# Fitting a minibinder to a calmodulin-like protein

The surface we are looking at belongs to Calmodulin-A-like from Psyllidae, possibly one domain of the full protein. It is mostly helical, with hydrophobic patches bordered by many glutamates, and a 63-residue minibinder covers it with three helices.

Here is the target: MVSLSGKLTLDEEQITEWKEAFALFDKNGSGKIVSKYVGTVMRAIGRNPTEQELEDLLKEVDPDDVGSVDFESFLKLMANHIPNVDSTAELLEAFQVFDKDGVGYISSVELKHILTNLGEKLSDQEVDELIGLADENNTGHVRYEEFAKVMTLA

And here is the starting binder: PISRRTMRRRRRRFMAAFDLSDLSPDGEVGKFLAARGLSIKHKRKLMKIVRALFSFYLLKVPN

Every structure and change in binding that follows comes from computation, with nothing observed in an experiment. Each mutant is built on the current lead, the best design so far, and compared with it. Mutations are always in the binder.

## 1. L38->E/K60->R

We begin with L38, in a binder loop against target V97 and F98, and K60, in helix 3 against target L133. The mutant is a far poorer predicted binder, and no reliable pose emerges. Placing a carboxylate against hydrophobic side chains seems costlier than exchanging two positive residues, but the pair leaves that unproven.

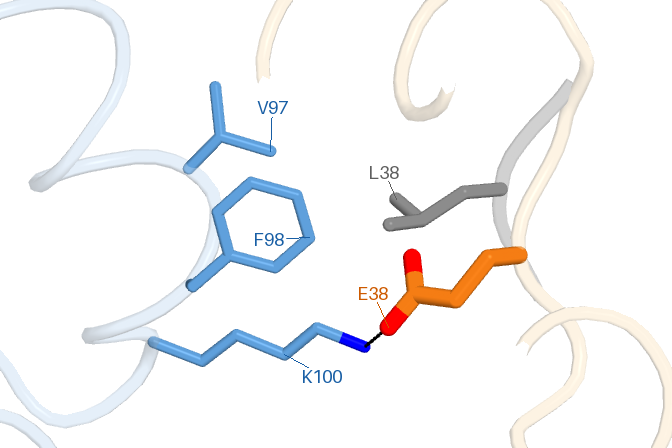
Binder L38->E near target V97, F98 and K100, with the old side chain gray, the new one orange and target residues blue. The close-ups each come from a single predicted structure, whose polar contacts are dashed; a bond that most other predictions lack is treated as absent in the text.

## 2. Y57->F/L59->F

Both positions lie in helix 3. Y57 hydrogen-bonds to target E129 and rests against E129, L130 and L133, while L59 has no lasting contact. The predicted effect is strongly negative, and the binder's placement becomes uncertain. Phenylalanine lacks the hydroxyl for that hydrogen bond, although added bulk at 59 could also be responsible.

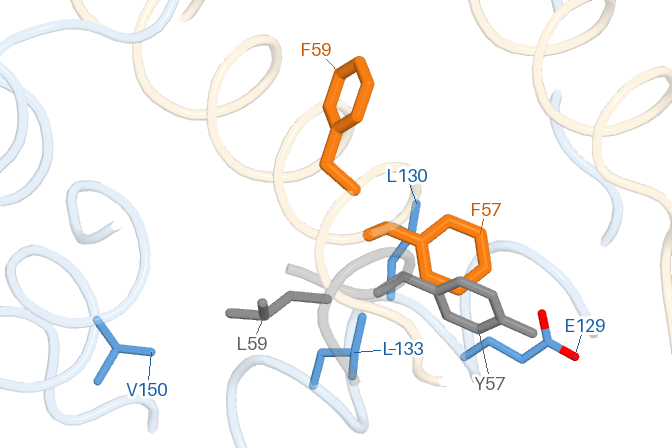
Y57->F/L59->F with target E129, L130, L133 and V150.

## 3. F14->H/A17->H

Now to helix 1, where F14 lies against target L115 and L122, and A17 grazes target G119 and E120. This mutant comes out far behind in the prediction. The binder shifts, leaving H17 against target K121 and H14 only brushing it, and binder R10, R13 and A16 lose packing contacts. Histidine may be too polar for the leucine patch, though either mutation could drive the move.

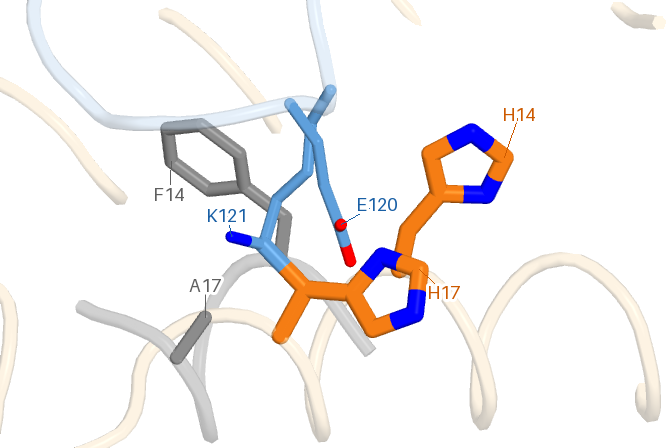
F14->H/A17->H near target E120 and K121, with the old binder laid onto the new pose.

## 4. F14->V

Here only F14 changes, trading its ring on target L115 and L122 for a small branched side chain. The result is much inferior by the score. The pose moves again, and V14 ends up at target I82. Valine is hydrophobic, so that property alone seems insufficient: the position probably needs size as well.

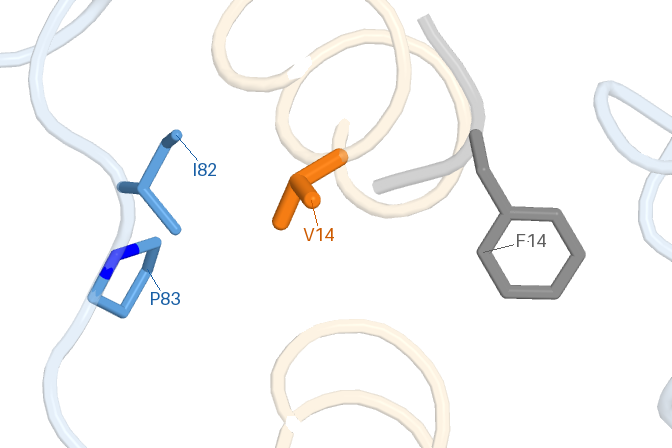
F14->V near target I82 and P83, with the old binder laid onto the new pose.

## 5. L53->F

L53, in helix 3, sits against target L130. With phenylalanine there, the design is a much poorer predicted binder. Yet the ring reaches target F95, L111, L115, F147 and M151, while binder M47 loses target R43. The contacts do not readily explain this, though the ring may crowd the pocket. Touching more residues need not mean fitting better.

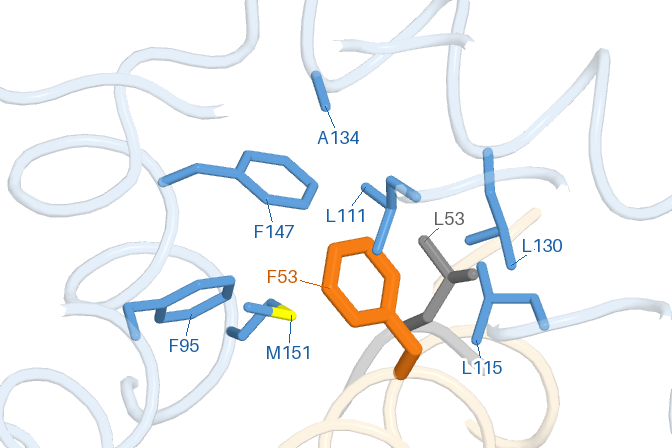
L53->F among target F95, L111, L115, L130, F147 and M151.

## 6. F14->W

We return to F14 and its target partners L115 and L122, this time with tryptophan. The mutant comes out ahead in the prediction and becomes the current lead. W14 keeps both leucines, adds target I114, L118 and G119, and hydrogen-bonds to the backbone of L115. Binder R11 also gains a salt bridge to target E17. The indole probably suits this site because it offers both a broad hydrophobic face and a hydrogen-bond donor.

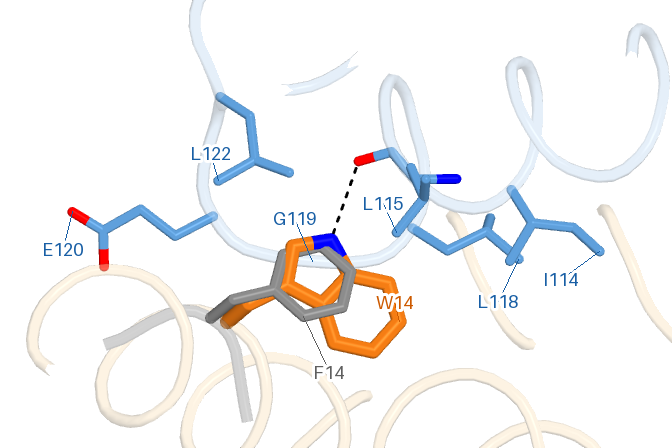
F14->W with target I114, L115, L118, G119 and L122.

## 7. M47->G/R51->Q

In helix 3, M47 leans on target R43, while R51 touches target G46 and N48 and forms a salt bridge with D86. The predicted effect is positive, so both mutations join W14 in the current lead. G47 makes no lasting contact. Q51 gives up the salt bridge, stays against G46, and hydrogen-bonds to the backbone of target R43 and R47. A neutral amide may suit this arginine-bearing stretch, and glycine may make room, but we cannot divide the credit.

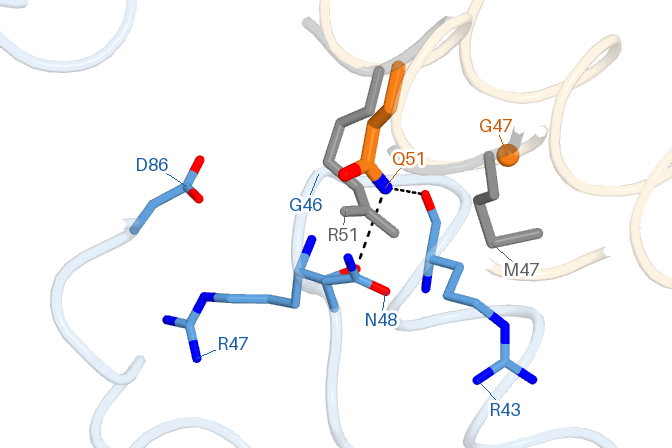
M47->G/R51->Q with target R43, G46, R47, N48 and D86.

## 8. R10->A/V50->A

R10, in helix 1, lies along target L122 and E126, forming a salt bridge with the latter. V50, in helix 3, just brushes target I114 and L115. The prediction comes out about level, and the current lead stays. A10 hardly reaches its neighbours and A50 has no stable partner, but binder M7 now meets target E126, and binder F54 meets L115 and L122. That repacking may offset the lost salt bridge.

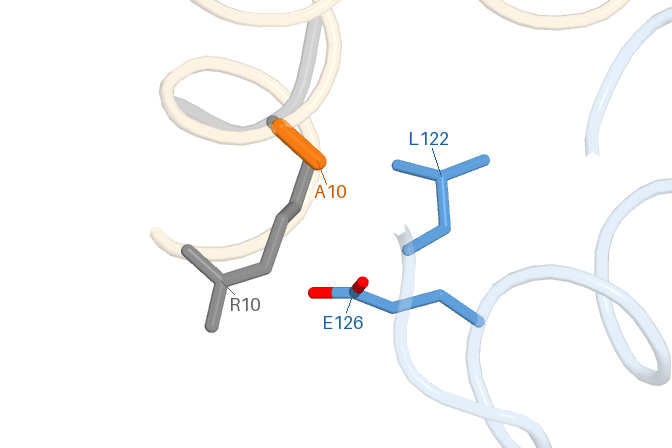
R10->A beside target L122 and E126.

## 9. V50->A/L53->Q

V50, lightly touching target I114 and L115, again becomes alanine. Its partner mutation is at L53, which in the current lead rests on target F147. This combination falls far behind in the prediction, with no dependable pose. Since V50->A was tolerated in the previous mutant, suspicion falls on glutamine, whose amide would enter hydrophobic surroundings.

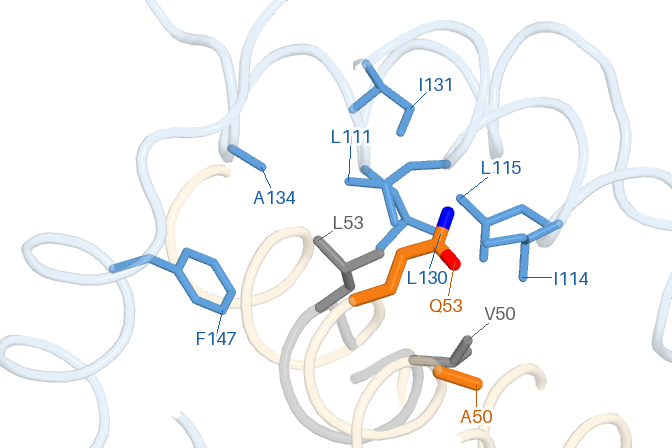
V50->A/L53->Q laid onto the earlier design's pose, near target L111, I114, L115, L130 and F147.

## 10. E28->F/G37->W

E28, in helix 2, grazes target N117 and L118, and the loop residue G37 grazes target K100. By the score, the mutant is greatly inferior. No trustworthy pose remains, so we have no contacts to inspect. The large rings may not fit, or the loop may need glycine's backbone freedom.

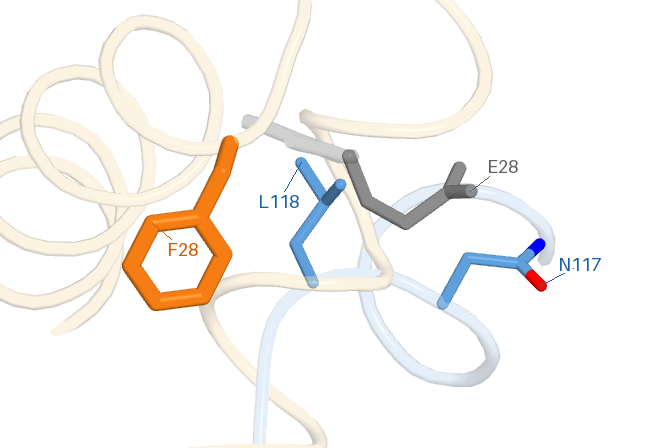
E28->F near target N117 and L118, with the mutant laid onto the earlier design's pose.

## 11. R8->E/F18->L

Back in helix 1, R8 forms a salt bridge with target E13 and lies against E17, while F18 touches target L118. We get a poorer predicted binder. L18 still reaches L118, but E8 loses the salt bridge and puts a negative charge near E17. Repulsion is a plausible cause, though the smaller side chain at 18 may contribute.

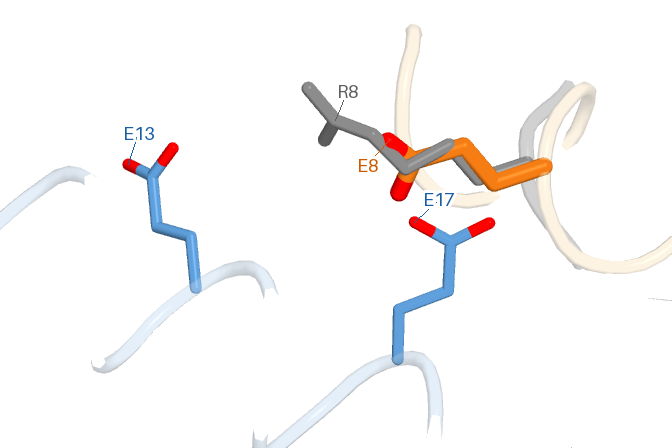
R8->E beside target E13 and E17.

## 12. L20->Q

L20, also in helix 1, nestles against target F25, Y37 and T40. The predicted effect is roughly neutral, and we keep the current lead. Q20 holds the same neighbours and adds a hydrogen bond to T40. This site apparently accepts a polar side chain, without rewarding the extra bond.

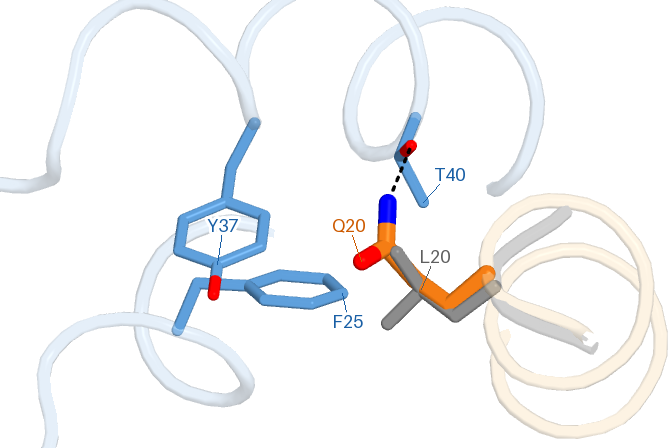
L20->Q with target F25, Y37 and T40.

## 13. F56->L

F56 projects from helix 3 onto target L133, F147, V150 and M151. The mutant is about equal by the score and is not carried forward. L56 trades V150 for A134 and keeps the others, while binder K60 gains a salt bridge to target E136. Hydrophobic packing here seems not to require a ring.

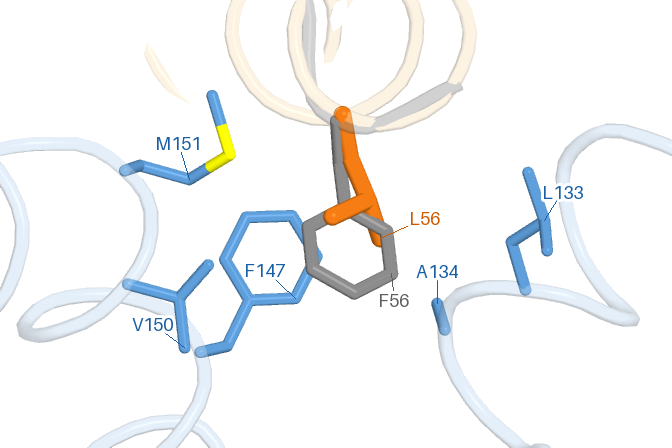
F56->L among target L133, A134, F147, V150 and M151.

## 14. F32->V

F32, in helix 2, spans target E110, H113, I114 and L118. With valine, the design comes out behind in the prediction. V32 retains only L118, and farther away binder Q51 loses its hydrogen bond to the backbone of target R47. Valine is probably too short to cover this stretch of the target.

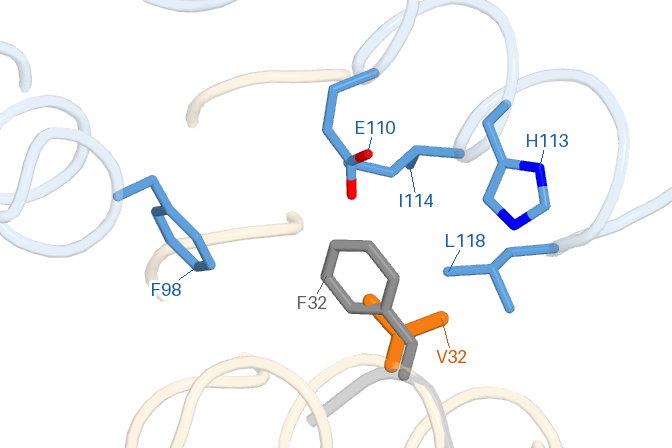
F32->V with target F98, E110, H113, I114 and L118.

## 15. L20->N

We revisit L20, against target F25, Y37 and T40, with a shorter amide. The result is a comparable predicted binder, so leucine stays. N20 only skims F25 and Y37. Taken with glutamine, this suggests that close packing at position 20 contributes little.

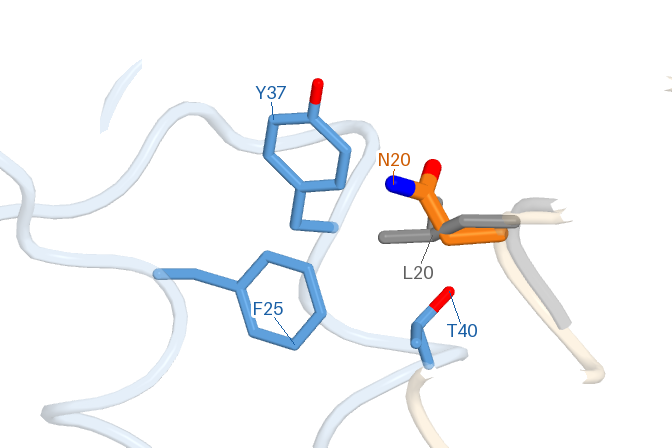
L20->N beside target F25, Y37 and T40.

## 16. R36->Y/L53->I

R36, in helix 2, forms a salt bridge with target E110 and a backbone hydrogen bond to K100, while L53 contacts target F147. The prediction barely moves, and the current lead stands. Y36 lies against target F98, K100 and E110, hydrogen-bonding to E110, and I53 touches L111, L130 and F147. Isoleucine may be tolerated because it preserves leucine's size and hydrophobicity, although the two mutations could be offsetting each other.

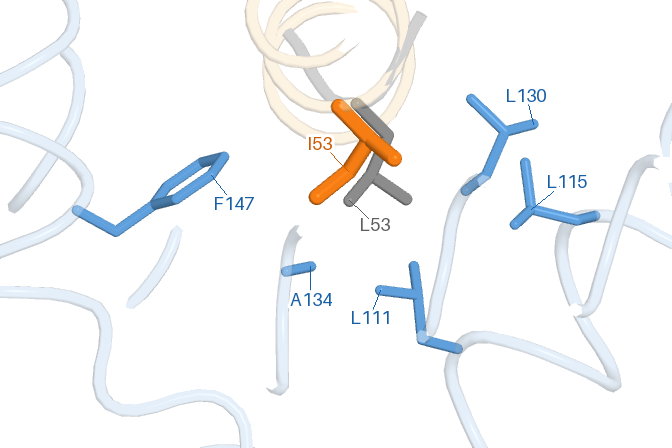
L53->I among target L111, L115, L130, A134 and F147.

## 17. W14->F/Q51->R

These mutations restore two starting residues. W14 covers target I114, L115, L118, G119, E120 and L122 and hydrogen-bonds to the L115 backbone. Q51 touches target G46 and bonds to the backbone of R43 and R47. The predicted effect is sharply negative, and no convincing pose is found. Losing both sets of backbone hydrogen bonds is a likely contributor. This mutant differs from the start only by G47, which suggests that glycine alone is no advantage.

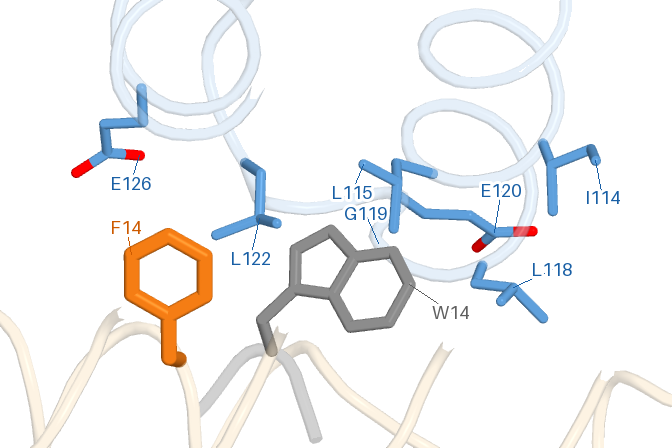
W14->F with target I114, L115, L118, G119, E120 and L122.

## What the predictions favor

The best design overall is mutant 7, carrying F14->W/M47->G/R51->Q. It is a far better predicted binder than the start, and its interface is modelled with confidence.

Its sequence is: PISRRTMRRRRRRWMAAFDLSDLSPDGEVGKFLAARGLSIKHKRKLGKIVQALFSFYLLKVPN

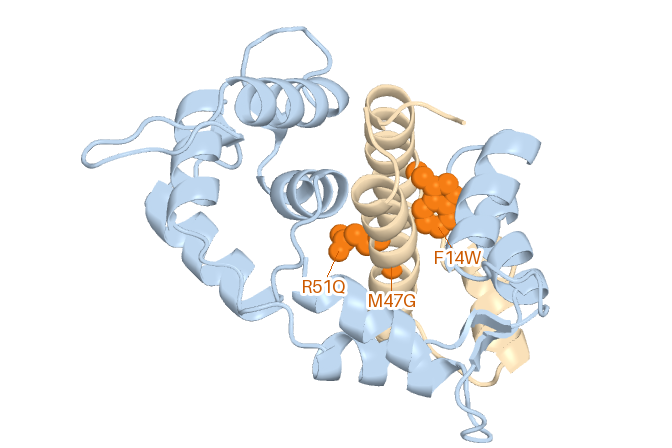
The whole final complex, target pale blue and binder pale orange, with side chains that differ from the start as orange spheres.

So what does this target want? The clearest preference is at binder position 14, where the predictions favor tryptophan, covering the patch around target L115 and L118 and hydrogen-bonding to its backbone. They also favor Q51, reaching the backbone of target R43 and R47, together with G47.

Position 53 seems to need a medium aliphatic side chain, leucine or perhaps isoleucine, and position 32 a large one such as phenylalanine. Position 56 accepts phenylalanine or leucine. On the weaker evidence of paired mutations, the predictions favor keeping R8 near target E13 and E17, L38 on target V97 and F98, and Y57 at target E129. Position 20 is forgiving, and positions 10 and 50 tolerate alanine together.

The predictions argue against valine at 14 or 32 and phenylalanine at 53. More tentatively, they argue against histidines at 14 and 17, glutamine at 53, acidic residues at 8 or 38, and large rings at 28 and 37. Throughout, they appear to reward a side chain whose size and polarity match its site, more than one that simply adds contacts.